The starting design was a 66-residue minibinder modelled against 6-hydroxymethyl-7,8-dihydropterin pyrophosphokinase from Methanosarcinaceae.

Target: MNFTEWESYYTEILNKFGFPKEKDEKTALWLSNEFKKVCSLENRNDKIFSILEEKISRRPVVVCGNAPSLEKEYIAFLKEKSRGNEIYIAADGAATVLLQNNRIPDIIVTDLDGKHPNDAIKEIEAVDKGALLLVHAHGDNLDKLEKYLPAFSDKINQNTIIPTCQCRPPDYLLNFGGFTDGDRCVFLADAFNAASVVLIGFDFKDPSVLPLKKKKLECAEKLIQLIREKEQNPEKIRFYSEL

Starting binder: MLPPAPDPYDPEANERYRAALRAFVESGRRLSPEERRAVKRFAARLFGVDLDGQREVRELLRQQDR

This is the structural model for those sequences.
Amino acid sequence: MNFTEWESYYTEILNKFGFPKEKDEKTALWLSNEFKKVCSLENRNDKIFSILEEKISRRPVVVCGNAPSLEKEYIAFLKEKSRGNEIYIAADGAATVLLQNNRIPDIIVTDLDGKHPNDAIKEIEAVDKGALLLVHAHGDNLDKLEKYLPAFSDKINQNTIIPTCQCRPPDYLLNFGGFTDGDRCVFLADAFNAASVVLIGFDFKDPSVLPLKKKKLECAEKLIQLIREKEQNPEKIRFYSEL
Amino acid sequence: MLPPAPDPYDPEANERYRAALRAFVESGRRLSPEERRAVKRFAARLFGVDLDGQREVRELLRQQDR
Repeated sequence: MNFTEWESYYTEILNKFGFPKEKDEKTALWLSNEFKKVCSLENRNDKIFSILEEKISRRPVVVCGNAPSLEKEYIAFLKEKSRGNEIYIAADGAATVLLQNNRIPDIIVTDLDGKHPNDAIKEIEAVDKGALLLVHAHGDNLDKLEKYLPAFSDKINQNTIIPTCQCRPPDYLLNFGGFTDGDRCVFLADAFNAASVVLIGFDFKDPSVLPLKKKKLECAEKLIQLIREKEQNPEKIRFYSEL
Repeated sequence: MLPPAPDPYDPEANERYRAALRAFVESGRRLSPEERRAVKRFAARLFGVDLDGQREVRELLRQQDR
């Protein structure tokens, strides 16, 4: 999704949640400046494009959300549906579940604002095992980015840390659309023309989540449905229950 | 002559620039080193904004390498 198209949905999200746009822009600019200290924009973005295109384009993709059903669905998918050639894109928290099940995600999509401090460190350490890490900047995570920068700054020149934002991206940052970690995984896979996308570990109606999380899950569902409706083939993007 | 690269967030200026670049490459002319650097910088900025537009610019740059 191009930013011009995304901007209208972004505006609706800001209004719905009462988020100040300026906080998003401040965090994005801070992260942009950290990358500028270390690398050239032109050379980096060309390599990042090639890496993402090679990983995702025309590949079967499994997007992993962190609903309680994730581990059960992953095990069943491996046994009953997997052909062994899938690309795994994991949202924050889902990466931990995959690692515990001997799966290094190909791509981790995170804001490093996980409930447990060890989640962010495990995500960054997975880069040394072959993962790409998409690190999101938004108005509420500047202190987390500052905290974890020392852990990932040495990896920036390896083209394995890919900074994103939900506002208009400053230089070095990217925006493929999406709001929550889970729906951003789907937007990423669609932007790079995955052959198919299967979503596991998604439960938009989970009664156990707090009201803010419930509101975010409703937003995520609408955004994922938007991508599915824009596809000419409605079977390209499917939830585990639809297999 | 290739015009100066625009703000990629201006969709009409972005489209006009890409059309000018396409016509330049299709004419068989080769980008100077300075022009090539400018196109690469535009493509890098476009990548965060307009992925399909960035794909086009990237392909046109590849054609210059043949």

The binder's second and third helices lay across a hydrophobic patch formed by target Phe49, Leu174, Phe176 and Phe192, with arginines reaching the acidic residues around it. An N-terminal binder loop met target Phe3, Arg168 and Pro169.

All structures and binding outcomes here were computed, not measured. Each candidate was made from the best design so far, the template, and compared with it.

## Candidate 1: A44L+L51D

Binder Ala44, in helix 2, sat against target Leu41 and Asn45, with a backbone hydrogen bond to the latter. Binder Leu51, in helix 3, touched target Phe49, Phe176, Ala191 and Phe192. Predicted binding was much weaker, and the model could not place the binder reliably. Burying a carboxylate among aromatic rings was probably costly, although crowding by the new leucine may have contributed.

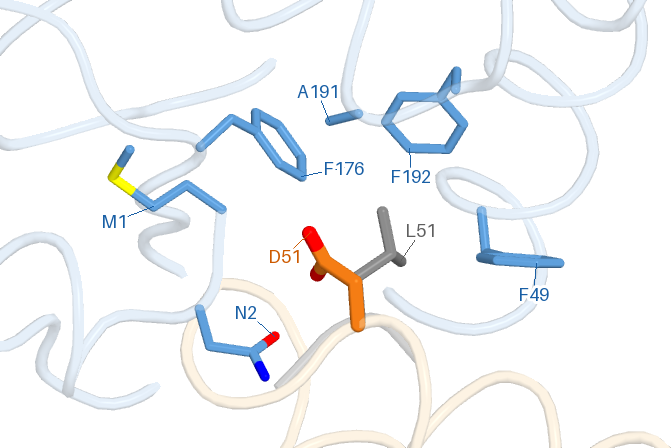
L51D overlaid on the template's pose near target Phe49, Phe176 and Phe192, with the old side chain gray, the new one orange and target residues blue. Only one of the repeated predictions is pictured each time, with dashes for its possible hydrogen bonds; a bond that most other predictions lack is treated as absent in the text.

## Candidate 2: R41E+L51W+R55F

Besides Leu51, these edits replaced binder Arg41, salt-bridged to target Glu42, and binder Arg55, which lay on target Phe49, paired with Glu53 and hydrogen-bonded to the Ala191 backbone. The candidate scored far below the template, with no dependable binding mode. Charge repulsion, an oversized tryptophan and lost salt bridges were all plausible causes.

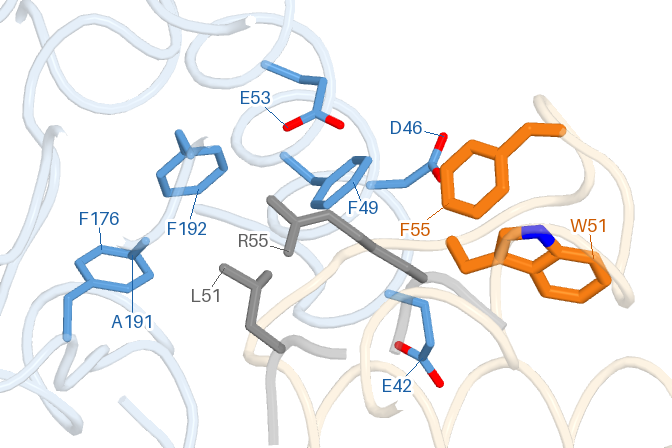
R55F and L51W overlaid on the template's pose, near target Phe49, Glu53, Phe176 and Phe192.

## Candidate 3: R45K+R58N

Binder Arg45 formed a salt bridge with target Asp171. Binder Arg58 formed another with target Asp46, while resting on Phe49 and hydrogen-bonding to Ser50. The calculation disfavored the pair. Lys45 found no stable partner, and Asn58 only grazed target Phe49, suggesting that arginine's reach and branched tip mattered at one or both sites.

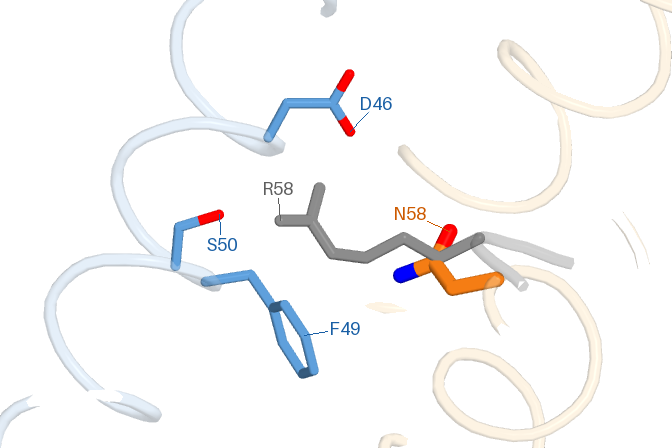
R58N beside target Asp46, Phe49 and Ser50.

## Candidate 4: L51V

This edit shortened the binder leucine lodged among target Phe49, Phe176, Ala191 and Phe192. Predicted binding was stronger, and the candidate became the template. Val51 retained target Phe176 and Phe192 but drew back from the others. Contacts alone did not explain the gain; perhaps a compact hydrophobic group fitted with less strain.

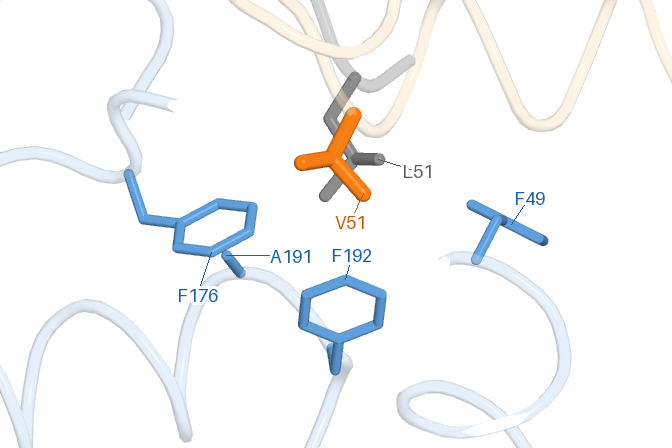
L51V among target Phe49, Phe176, Ala191 and Phe192.

## Candidate 5: F47L

Binder Phe47, in helix 2, nestled among target Asn45, Ile48, Phe49, Leu174, Phe176 and Phe192. The leucine variant was expected to be a weaker binder. It no longer reached target Phe192, and binder Val49 lost touch with target Pro169. Leucine probably filled this hollow less completely than the ring had.

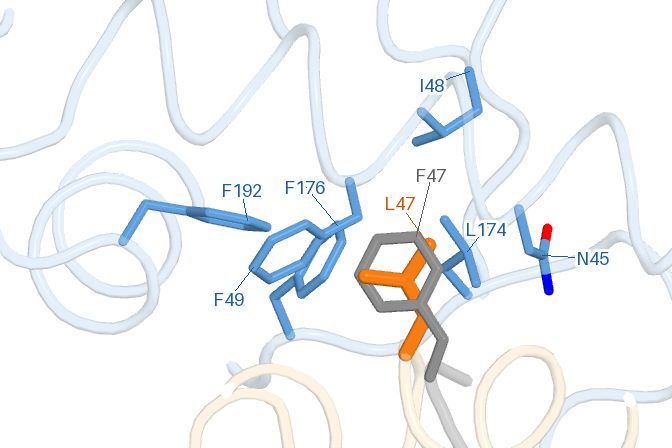
F47L with target Ile48, Phe49, Leu174, Phe176 and Phe192.

## Candidate 6: D7I+R55E

Binder Asp7, in the N-terminal loop, paired with target Arg168, while binder Arg55 lay on target Phe49 and paired with Glu53. The calculation strongly disfavored these edits and gave no trustworthy pose. Both salt bridges were removed, and Glu55 would presumably repel target Glu53, but the effects could not be separated.

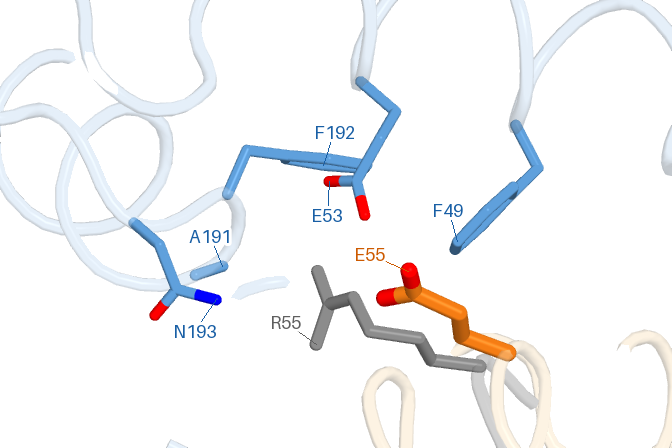
R55E overlaid on the template's pose, near target Phe49 and Glu53.

## Candidate 7: Y9D+R45N

Binder Tyr9 rested against target Arg168 and Pro169, hydrogen-bonding to the proline's backbone. Binder Arg45 held Asp171 on the same target loop. Predicted binding was far weaker, with the binder's placement uncertain. Losing both the ring and the salt bridge may have released the grip on that loop.

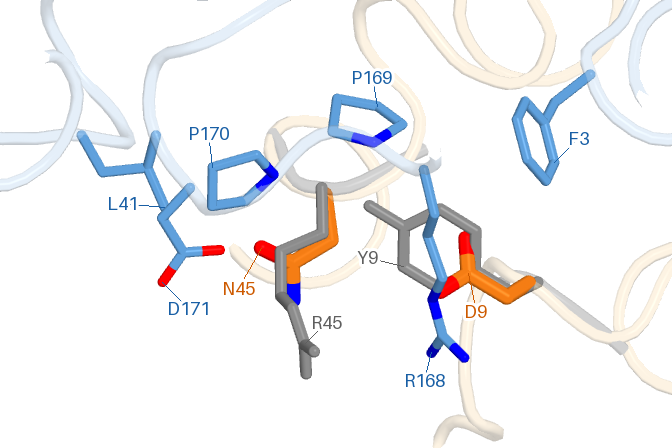
Y9D and R45N overlaid on the template's pose, near target Arg168, Pro169 and Asp171.

## Candidate 8: R41N+F47L

Here binder Arg41, the partner of target Glu42, was replaced along with Phe47 in the hydrophobic hollow. The candidate scored below the template. Asn41 made no lasting contact, and Leu47 again fell short of target Phe192. Binder Val51 picked up target Phe49, but binder Tyr9 lost its hydrogen bond and Ala44 its side-chain packing. Since F47L had scored lower alone, the cost of R41N remained unclear.

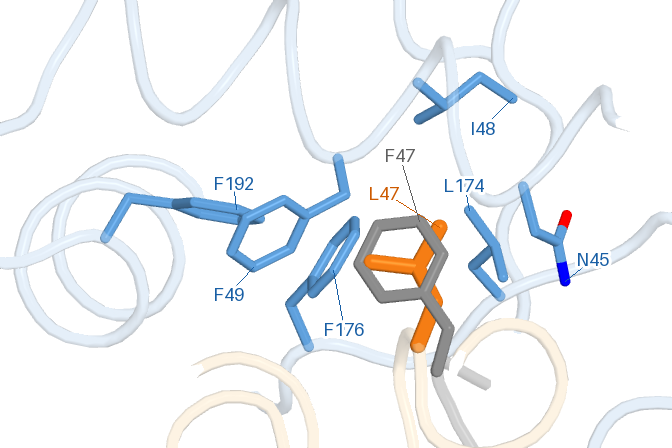
F47L near target Asn45, Phe49, Leu174 and Phe192.

## Candidate 9: R41V+Q54K+R55H

Binder Arg41 and Arg55 paired with target Glu42 and Glu53, respectively, and binder Gln54 joined Arg55 against target Phe49. This candidate was expected to be a much weaker binder, and no convincing arrangement emerged. The lost salt bridges offered one explanation, though lysine beside the target's ring may also have been unsuitable.

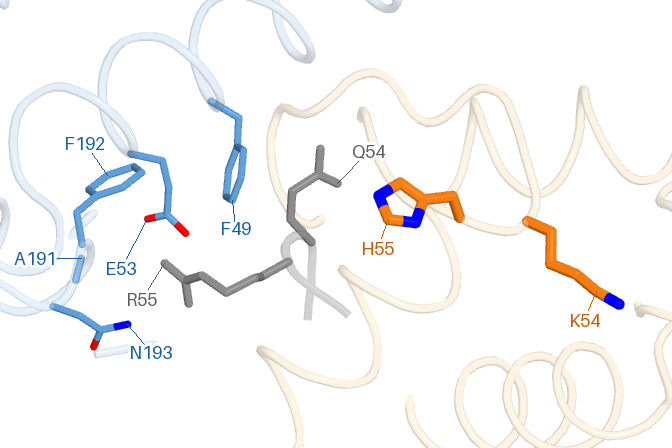
R55H and Q54K overlaid on the template's pose, near target Phe49 and Glu53.

## Candidate 10: K40H+V49F

Binder Lys40 only brushed target Glu42. Binder Val49, ending helix 2, touched target Phe3 and Pro169 and shared a backbone hydrogen bond with Phe3. The calculation favored the pair, and both edits entered the template.

The binder's new Phe49 kept those contacts and added target Arg168, while His40 stayed peripheral. Binder Tyr9 traded target Pro169 for a hydrogen bond to Glu7, and binder Arg41 packed against target Glu42. The added ring seemed the likelier source of the gain, but neither edit was tested alone.

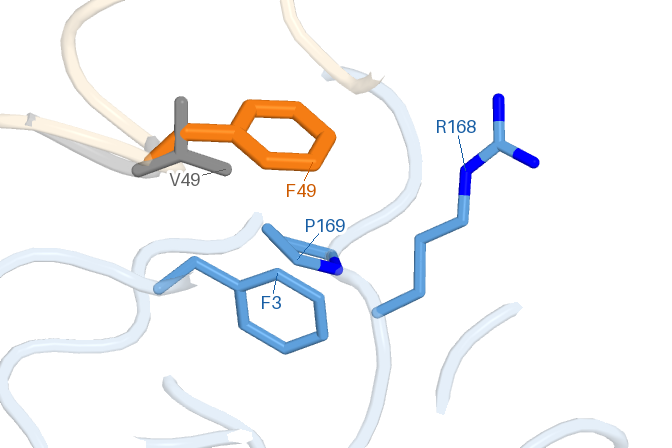
V49F beside target Phe3, Arg168 and Pro169.

## Candidate 11: F47Y

This edit added a hydroxyl to the binder ring enclosed by target Asn45, Ile48, Phe49, Leu174, Phe176 and Phe192. It scored far below the template. Tyr47 lost target Ile48, Phe176 and Phe192, suggesting that the hollow had neither room nor a polar partner for the hydroxyl.

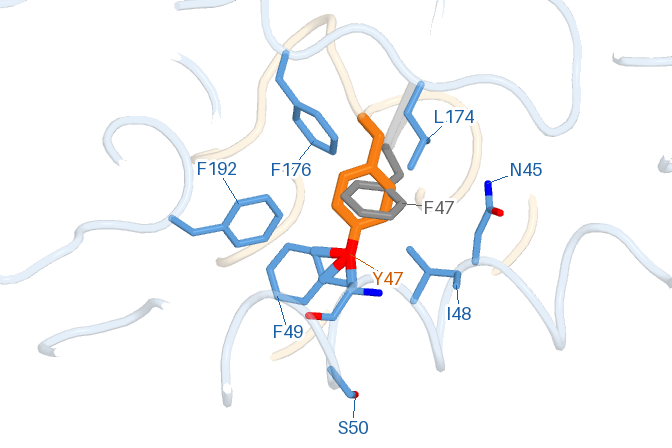
F47Y with target Ile48, Phe49, Phe176 and Phe192.

## Candidate 12: F47L+D52H

The buried binder Phe47 was replaced together with Asp52, a helix 3 residue that skimmed target Ala191. Predicted binding was much weaker. Leu47 reached neither target Phe176 nor Phe192, and His52 had no consistent partner. Binder Tyr9 shifted from target Glu7 back to Pro169, and binder Phe49 lost target Arg168. An underfilled hollow probably contributed, with the histidine's share unknown.

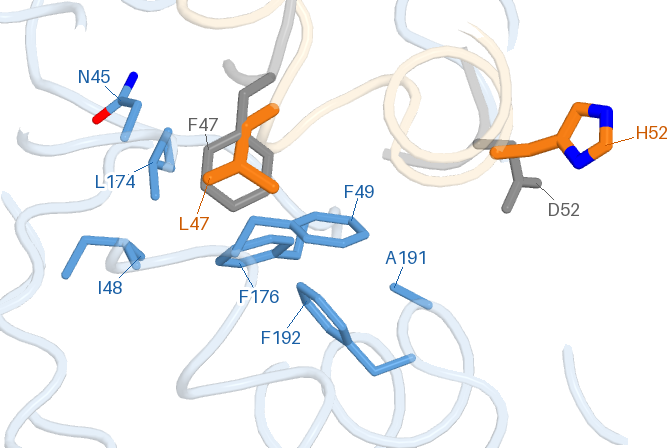
F47L and D52H near target Leu174, Phe176, Ala191 and Phe192.

## Candidate 13: F47L+D52H+Q54F

The same edits at binder Phe47 and Asp52 were joined by one at Gln54, which lay against target Phe49. This candidate scored above the template and replaced it, carrying all three edits forward.

Leu47 touched target Asn45, Phe49 and Leu174, His52 grazed Ala191 and Asn193, and Phe54 packed against target Phe49. Binder Val51 also reached that ring, and binder Pro11 met target Thr4, although binder Arg45 came close to the like-charged target Arg168. Only Q54F distinguished this candidate from the previous one, so it accounted for the reversal, probably through aromatic packing. It was never tested with Phe47 retained.

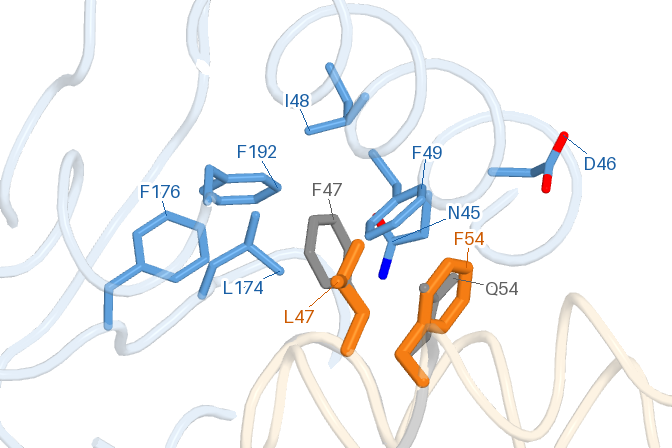
F47L and Q54F around target Asn45, Phe49 and Leu174.

## Candidate 14: D50L

Binder Asp50, in the turn between helices 2 and 3, leaned on target Asn2. The calculation strongly disfavored leucine here. Leu50 held no steady contact, and binder Tyr9 and Pro11 lost target Glu7 and Thr4, despite some new packing elsewhere. Aspartate often caps the start of a helix, so it may have been shaping the binder itself.

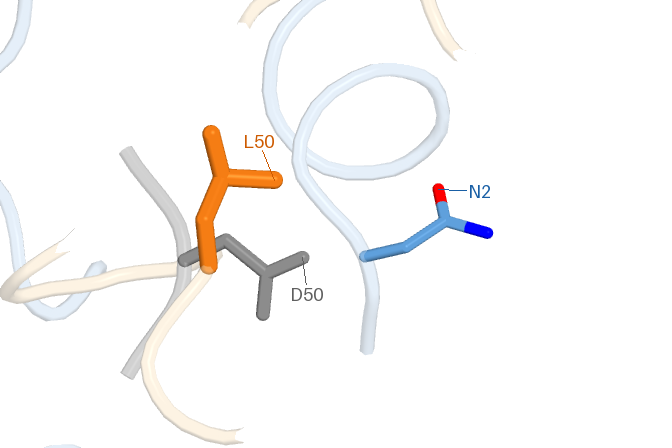
D50L beside target Asn2.

## Candidate 15: A44N

Binder Ala44 fitted against target Leu41 and Glu42, its backbone hydrogen-bonded to Asn45. The asparagine variant was expected to be a weaker binder and was not kept. The backbone bond survived but the packing disappeared, suggesting that this close approach of helices suited a small side chain.

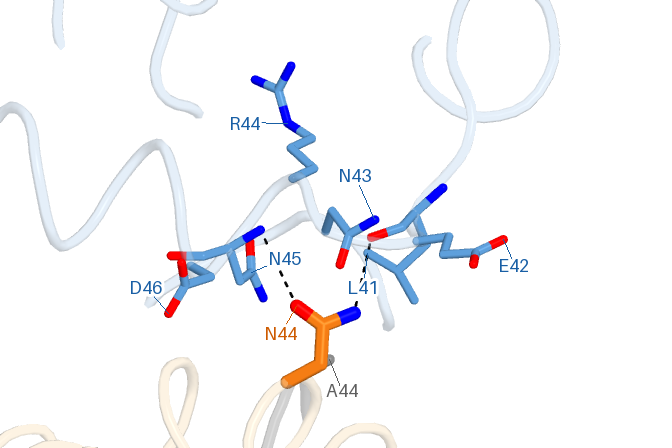
A44N near target Leu41, Glu42 and Asn45.

## What the target wants

The best design was candidate 13, carrying K40H+F47L+V49F+L51V+D52H+Q54F. Its interface was modelled with confidence, and its predicted binding was far stronger than the starting design's.

Final binder: MLPPAPDPYDPEANERYRAALRAFVESGRRLSPEERRAVHRFAARLLGFDVHGFREVRELLRQQDR

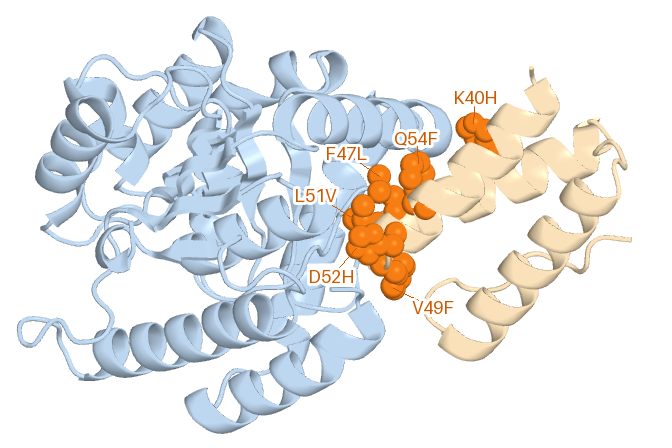
The final complex, with the target pale blue, the binder pale orange and side chains that differ from the start shown as orange spheres.

The predictions favor hydrophobic cover for target Phe49 and its neighbours: a compact valine at binder position 51, phenylalanine at 54, and a nonpolar residue at 47. Leucine at 47 scored below phenylalanine alone and came out ahead only in the combination containing Phe54. Phenylalanine at binder position 49, facing target Phe3, Arg168 and Pro169, was favored alongside His40.

Around that core, the predictions favor keeping binder Ala44 small and Asp50 in the turn. They also support retaining binder Tyr9 and Asp7 by target Arg168, and binder Arg41, Arg45, Arg55 and Arg58 by target Glu42, Asp171, Glu53 and Asp46, respectively, although that evidence came only from combined edits.

The clearest changes to avoid are tyrosine at binder position 47, leucine at 50 and asparagine at 44. Charge or great bulk at 51, and acidic residues facing the target's acidic rim, were also disfavored by the calculation, though never in isolation.